# A nanobody against a strand-and-loop site on LptE

The site on LptE, an LPS-assembly lipoprotein from Lentisphaerota, posed a problem of mixed chemistry. Its strands and adjoining loops set aromatic rings and prolines among charged side chains and threonine hydroxyls, so a binder had to cover nonpolar surface without stranding polar groups. Structures and outcomes were all computed, and every effect on binding should be read as a prediction.

Target sequence (possibly a single domain): MKNIFAKSSFLLIASITFLFTGCGYHMGSLMHPQIKTIAIAPVTNNTMEYNLSAYMRQALSEEFCRDASLKVKSQEQADCILYCKVTKVKNTSTGMEDSTDNEITYRPAEWSIELTVEFTVVIPGRPEPLITTREVTQAATYQVMNDQVTARTNGLKQACRSVSEDVVEFTTEAW

Starting nanobody: QVQLQESGGGLVQPGGSLRLSCAASGTIVGSHDMGWYRQAPGKERELVASILTFDVTLYAESVEGRFTISRDNVKNTLYLQMNSLKPEDTAMYYCRDNTRGSWGQGTQVTVSS

Predicted structure:
């Protein structure tokens, strides 16, 4: 499943490798992969979605725990700090598996929520971020049967989980 | 077309203060990662301070506590407040849009008795 995304991850890994080459120029700090803990700063929500900051923070925390490469700590105790901002939420009807507009033909039963976030990872006391600000977009689908509010909320949480998977992958594969 | 114009450099005595400004056009300072760099004669250009789109500010250890990076999104201008200046801070200071990779032309800061 990751074969197509692996190509994108490969390009991103190459970019990050270039940054580490620059950091390796410090000469006296060749072996400072001492990053074992991470803090998740309060998530900024630049959208109209209520509770989205909370959903994102929970998804990030759960995904870091599932990945287990970095232990989540407070900002005062962590080796690095993740900053995340939700910049866009887009709802689109997908109909019955089509990407076409079927709303005229029948009532929409399937929706897509697309979530876009920006994130960076910084090390306190260093002037350059460990991971420069990056943008990630992921979508989740949900089905509306009887309770649109509940279905949409579950879809939004799933989109947060999907975005969080990418964020954690980029963060942990950077070193 | 991104254009960055630094100003506010000059000659100052040790312990003094200066505020550098970087007026930007063709880019939005508040939407990009921005930085101040400096290059002393005979040395490599080094990053002094960064401000990220998250309003997170980062500083080189040599200037932390003395320099403050900030921005004014209404004026589309990046600032570097430099306090407690030392002769070692003498350098050409450059503004950079780190998202786009665009540089300003620089402004000279000289700290001497």
């Amino acid at each position: 499943m990751k074969n197509i995304f692996a190509k994108s991850s490969f390009l991103l890994i190459a970019s990050i490798t270039f940054l580490f080459t620059g950091c390796g120029y410090h000469m006296g700090s060749l072996m400072h992969p001492q990053i074992k803990t991470i803090a998740i700063a309060p998530v900024t929500n630049n959208t109209m979605e209520y509770n989205l900051s909370a959903y994102m923070r929970q998804a990030l925390s759960e995904e870091f725990c599932r990945d287990a490469s970095l232990k989540v700590k407070s900002q005062e105790q962590a080796d690095c700090i993740l900053y995340c901002k939700v910049t866009k939420v887009k709802n689109t009807s997908t109909g019955m598996e089509d990407s076409t507009d079927n709303e005229i033909t029948y009532r929409p039963a399937e929706w897509s929520i697309e979530l876009t976030v920006e994130f960076t990872v910084v090390i306190p006391g260093r002037p350059e971020p460990l991971i420069t600000t990056r943008e990630v977009t992921q979508a989740a689908t949900y089905q509306v049967m009887n309770d649109q509010v509940t279905a949409r909320t579950n879809g939004l949480k799933q989109a947060c989980r999907s975005v969080s998977e990418d964020v954690v992958e980029f963060t942990t594969e950077a070193w | 077309q991104v254009q960055l114009q630094e100003s506010g450099g000059g000659l100052v005595q040790p312990g003094g203060s200066l505020r550098l400004s970087c007026a930007a056009s063709g880019t939005i300072v508040g939407s990009h990662d921005m930085g101040w760099y400096r290059q002393a004669p005979g040395k490599e250009r080094e990053l002094v301070a960064s401000i990220l789109t998250f309003d997170v500010t980062l500083y080189a250890e040599s200037v932390e506590g003395r320099f403050t990076i900030s921005r004014d999104n209404v004026k589309n201008t990046l600032y570097l407040q430099m306090n407690s200046l030392k002769p070692e801070d003498t350098a050409m200071y450059y503004c950079r849009d780190n998202t786009r990779g665009s540089w300003g032309q620089g402004t000279q800061v000289t700290v001497s008795s």

Numbering runs sequentially along each chain and follows no antibody scheme. Each candidate was built from and compared with the template, the best design up to that point.

## CDR1 and the target's T133

The first candidate, D33P, ranked far lower and was dropped. The binder's D33 had hydrogen-bonded to the target's T133, whereas proline only grazed it, and the binder's F54 also lost touch with T133. Proline has no polar side chain and constrains the backbone, and either property could have contributed.

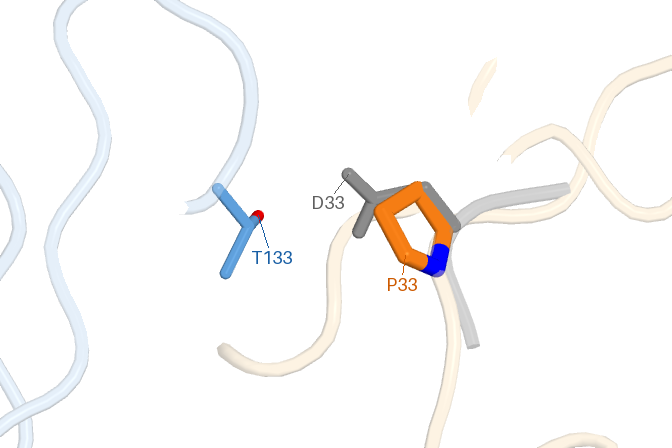
D33P beside the target's T133, with the old side chain gray, the new one orange and target residues blue. Throughout, dashed lines are the polar contacts of just the one model drawn; only those that persist from model to model count as bonds in the text.

## CDR2 and the target's strands

H32S with F54L ranked higher and became the template. Neither residue at CDR1 position 32 made steady contact. In CDR2, F54 had lain against the target's Y83, C84, K85, E118, F119, T120 and T133, and leucine kept all but T120. The binder's D33 gained a hydrogen bond to the T133 backbone. A smaller hydrophobic side chain may have let the binder settle more favorably, though the two replacements were not separated.

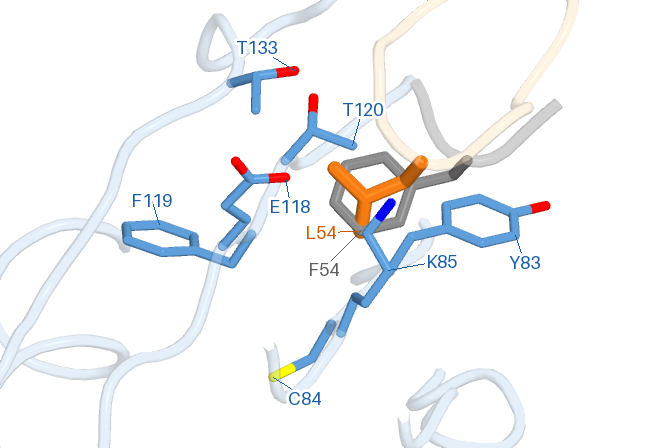
F54L among the target's Y83, C84, K85, E118, F119, T120 and T133.

L54F with V56I was predicted to bind worse and was not kept. The restored phenylalanine reached the target's T120 in place of T133, while isoleucine rested on the target's Y83 as valine had. This was consistent with a preference for leucine at 54, but the extra bulk at 56 could also have mattered.

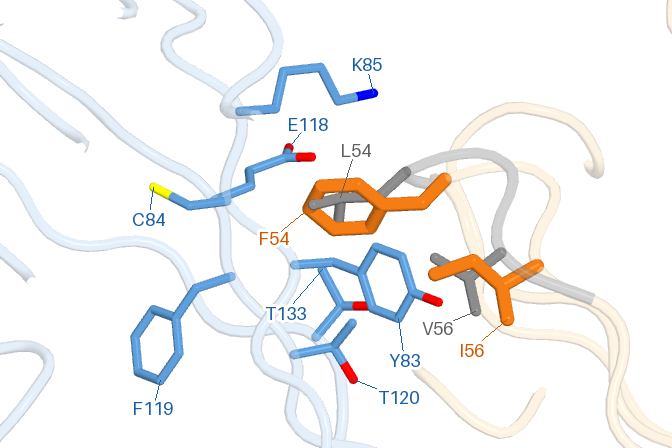
L54F and V56I with the target's strand residues, including Y83, K85 and F119, and with T133.

With T53V, predicted affinity rose, and this candidate became the template. The binder's T53 had hydrogen-bonded to the target's E118 and, through its own backbone, to K85. Valine gave up those bonds and nestled against T133. The two side chains are similar in shape, which suggested that nonpolar contact was worth more here than hydrogen bonds that must compete with water.

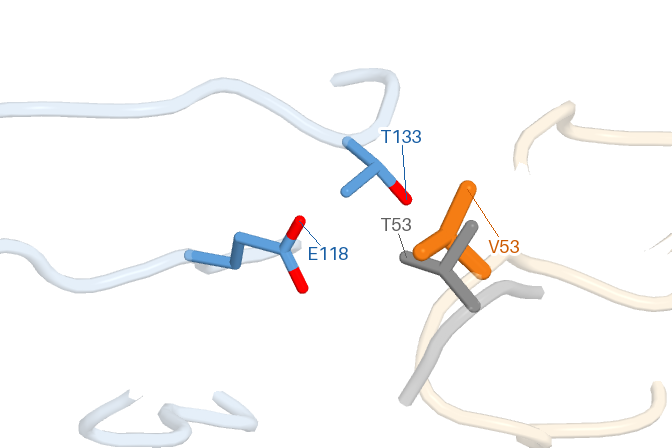
T53V with the target's E118 and T133.

## CDR2 between strand and loop

L52I with Y59K came out far behind in the prediction and was discarded. The binder's L52 had bridged the target's strand residue T120 and loop residue P129, but isoleucine touched only T120. Position 59 skimmed the target's G125, R126 and P127 both before and after. Elsewhere, the binder's L58 gained contact with E128 and L54 lost E118. Branching nearer the backbone may have spoiled the fit at 52, although Y59K could share the cost.

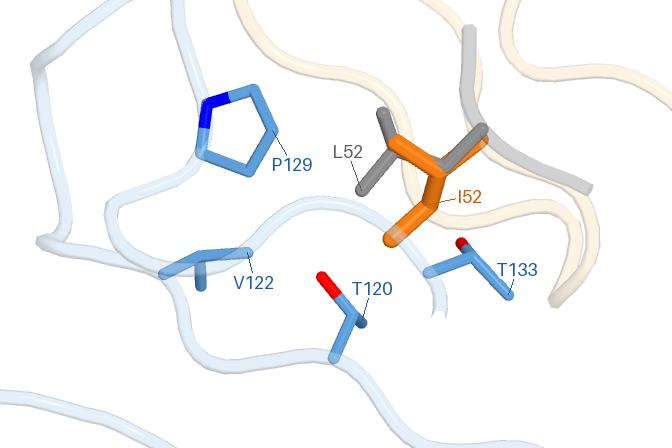
L52I near the target's T120, V122, P129 and T133.

L54D with L58E ranked far lower, so both leucines stayed. L54 had covered the strands around the target's Y83 and F119, and L58 had sat against its V122, P127 and P129. The candidate could not be placed reliably on the target. Carboxylates are costly to strip of water and probably suited these largely nonpolar contacts poorly.

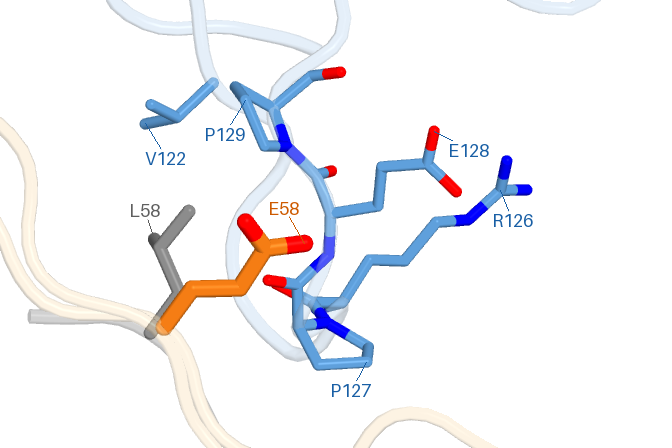
L58E, laid onto the earlier design's pose, with the target's V122 and R126 to P129.

V53F lowered predicted affinity, and valine was retained. Where valine had touched the target's T133, phenylalanine also spread over Y83, K85, E118, F119 and T120. The neighboring L54 of the binder lost Y83 and E118 and met the target's T44. The ring appeared to compete with L54 for the same surface, so its broader contact brought no net gain.

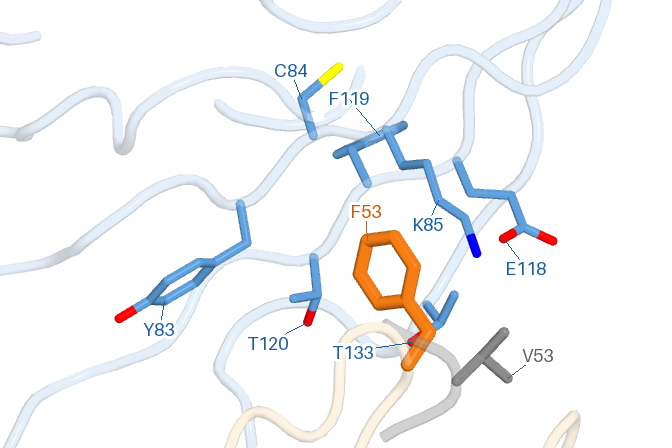
V53F against the target's Y83, K85, E118, F119, T120 and T133.

## Across the CDR1 and CDR2 face

D33G with L58A was predicted to bind far worse and was set aside, with no dependable binding geometry. Glycine removed the side chain with which D33 engaged the target's T133, and alanine removed most of what L58 had laid against V122, P127 and P129. Trimming both may have left too little to hold the orientation.

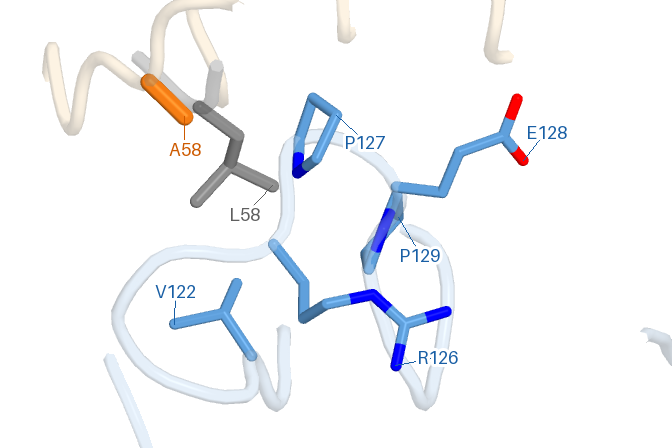
L58A with the target's V122, R126, P127, E128 and P129.

L52R with L54F also fell far behind in the prediction and was dropped. The modelled placement was too uncertain to assign new contacts. Phenylalanine at 54 had been accommodated in earlier designs, so the likelier difficulty was a long, charged arginine where leucine had met the target's T120 and P129, though it was never tried alone.

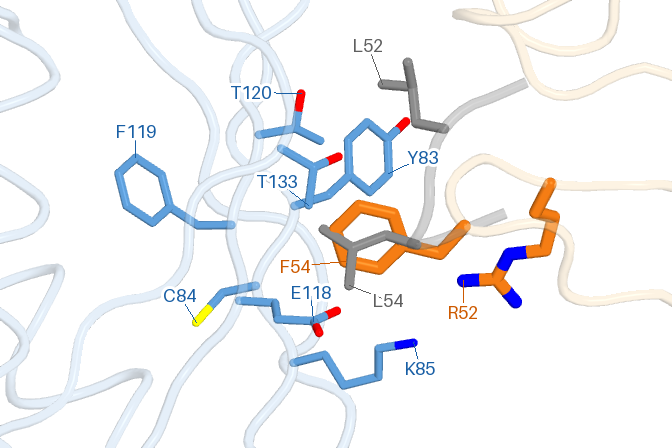
L54F and L52R with target residues including Y83, F119, T120 and T133.

For L54S with V56A, predicted affinity fell sharply, and the template was unchanged. Both original side chains had leaned on the target's Y83, with L54 extending across to F119 and T120. The smaller pair yielded no trustworthy arrangement of the complex, plausibly because too much nonpolar cover had been removed from the strands.

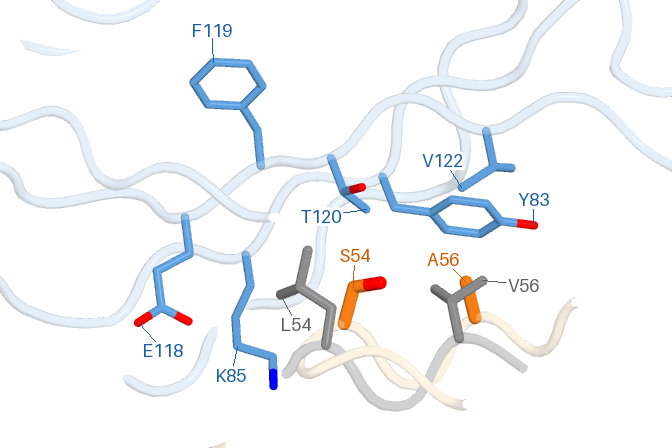
L54S and V56A near the target's Y83, K85, E118, F119, T120 and V122.

## CDR1 and CDR3

S31K with T99H came out ahead in the prediction and was carried forward. CDR1 position 31 made no steady contact as either serine or lysine. In CDR3, T99 had made none either, but histidine hydrogen-bonded to the backbone of the target's T133, and the binder's D33 added close contact with that threonine. Histidine's longer reach offered a reasonable explanation, although an indirect contribution from K31 could not be excluded.

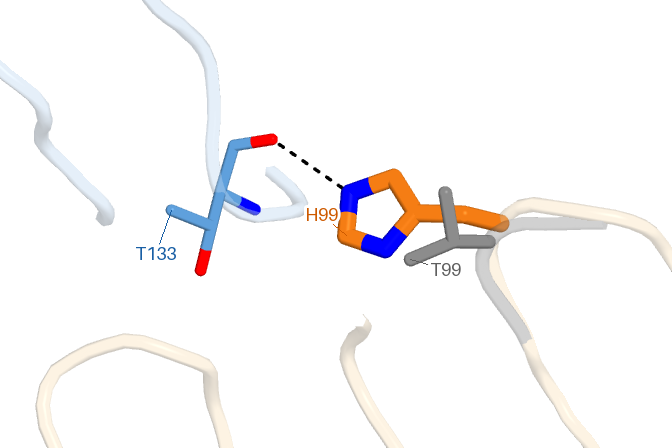
T99H beside the target's T133.

## The target's loop from G125 to T133

L52Q with Y59Q ranked far lower and was not adopted. Glutamine at 52 kept the target's P129 but lost T120, while position 59 still only brushed the loop. The binder's V53 gained a backbone hydrogen bond to T133 and L58 reached E128, but H99 lost its hydrogen bond and D33 its added close contact. As with isoleucine, the bridge at 52 was incomplete, though here too Y59 had changed alongside it.

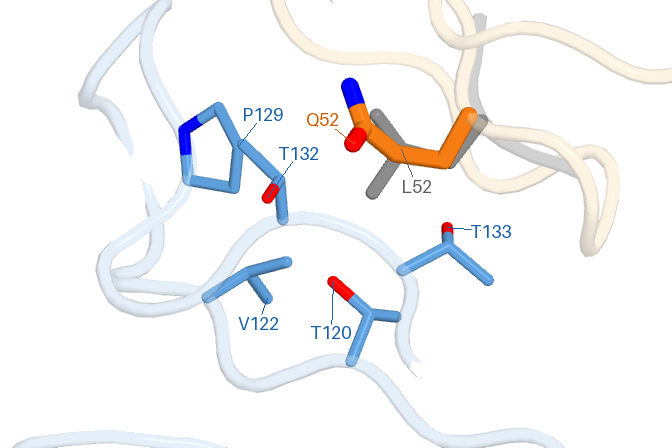
L52Q with the target's T120, V122, P129, T132 and T133.

D33T with S50R was predicted to bind much worse and was discarded. D33 had bonded to the target's T133, and the small S50 of CDR2 to the backbone of P127. The candidate had no reliable placement. Threonine may have been a poor substitute for the carboxylate, and arginine may have been too large to sit so near the loop.

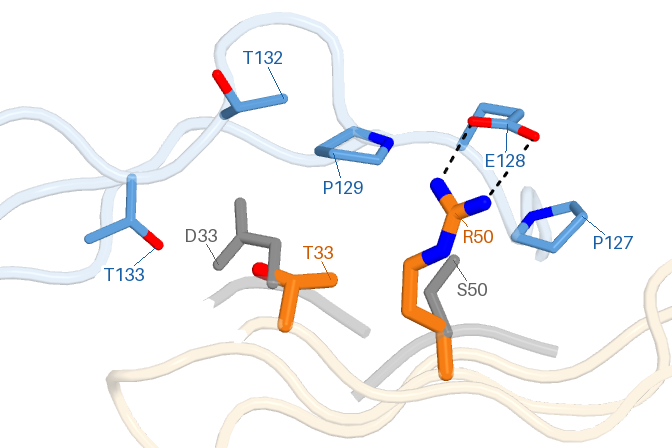
S50R and D33T with the target's P127, E128, P129, T132 and T133.

S50F with L58Y came out far behind in the prediction, leaving the template in place. Its position on the target was uncertain. Phenylalanine lacked serine's hydroxyl for the P127 backbone, and tyrosine added bulk where leucine had fitted against V122, P127 and P129. Together the rings may have crowded the loop.

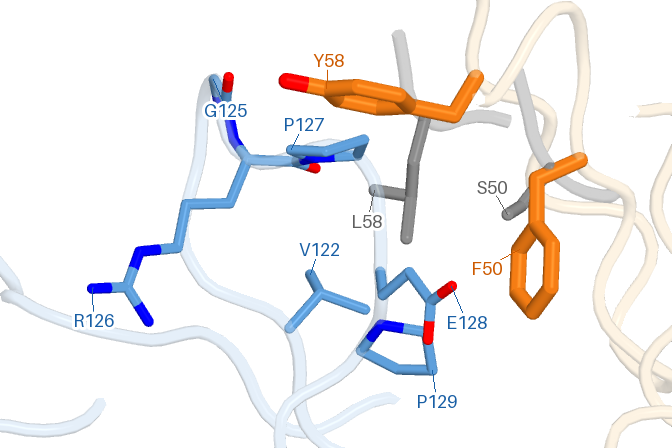
L58Y and S50F with the target's V122 and G125 to P129.

## The strands and T133 together

Predicted affinity fell steeply with L54D and H99L, and neither was kept. No convincing complex emerged. Aspartate would have brought a charge to the strand patch that L54 covered, near the target's acidic E118, and leucine could not reproduce the H99 side chain's bond to the T133 backbone.

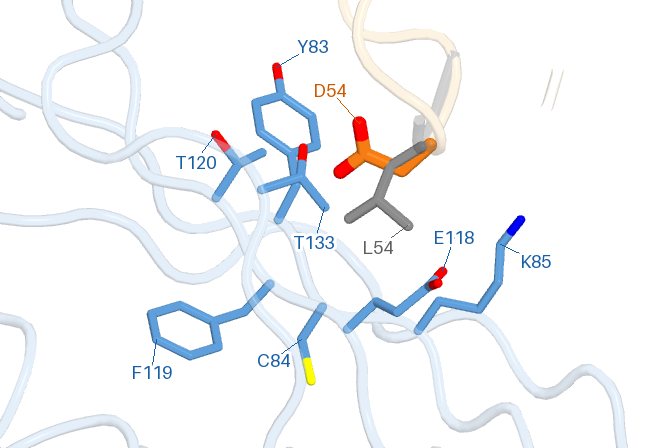
L54D, laid onto the earlier design's pose, with target residues including Y83, K85, E118 and F119.

D33L with L54F ranked far lower and was dropped, again without a well-defined placement. Leucine resembles aspartate in shape, but its side chain cannot hydrogen-bond to the target's T133. That loss seemed a likelier cause than returning phenylalanine to the strand patch, although the pairing left this unresolved.

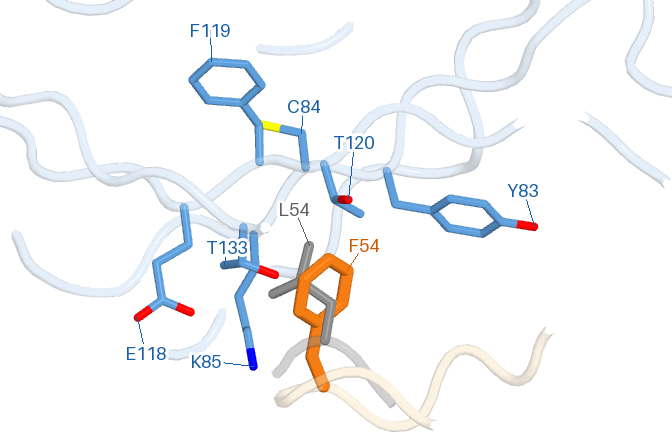
L54F among the target's Y83, C84, K85, E118, F119, T120 and T133.

## What the site favored

The best design carried S31K, H32S, T53V, F54L and T99H. It ranked far higher than the starting nanobody, and its interface was predicted with confidence.

Final nanobody: QVQLQESGGGLVQPGGSLRLSCAASGTIVGKSDMGWYRQAPGKERELVASILVLDVTLYAESVEGRFTISRDNVKNTLYLQMNSLKPEDTAMYYCRDNHRGSWGQGTQVTVSS

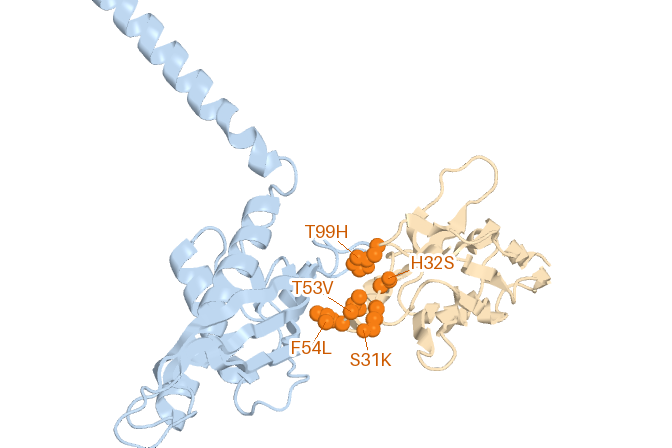
The whole final complex, with the target pale blue, the binder pale orange and side chains that differ from the start as orange spheres.

The predictions favored medium-sized aliphatic side chains across the binder's CDR2: L54 and V56 on the strands around the target's Y83, L52 bridging T120 and P129, and L58 against V122, P127 and P129. The framework's L47 and A60 also touched P127 but were never varied. Position 53 did best with a compact valine against T133. The favored polar groups were D33 and H99, bonded to the target's T133, and a small S50, bonded to the P127 backbone.

Proline at 33 and phenylalanine at 53 were each disfavored on their own. The remaining warnings came from paired replacements and were less certain by position. They argued against charge or truncation at 54 and 58, added bulk at 50 and 58, departures from leucine at 52, and removing the polar groups that held T133.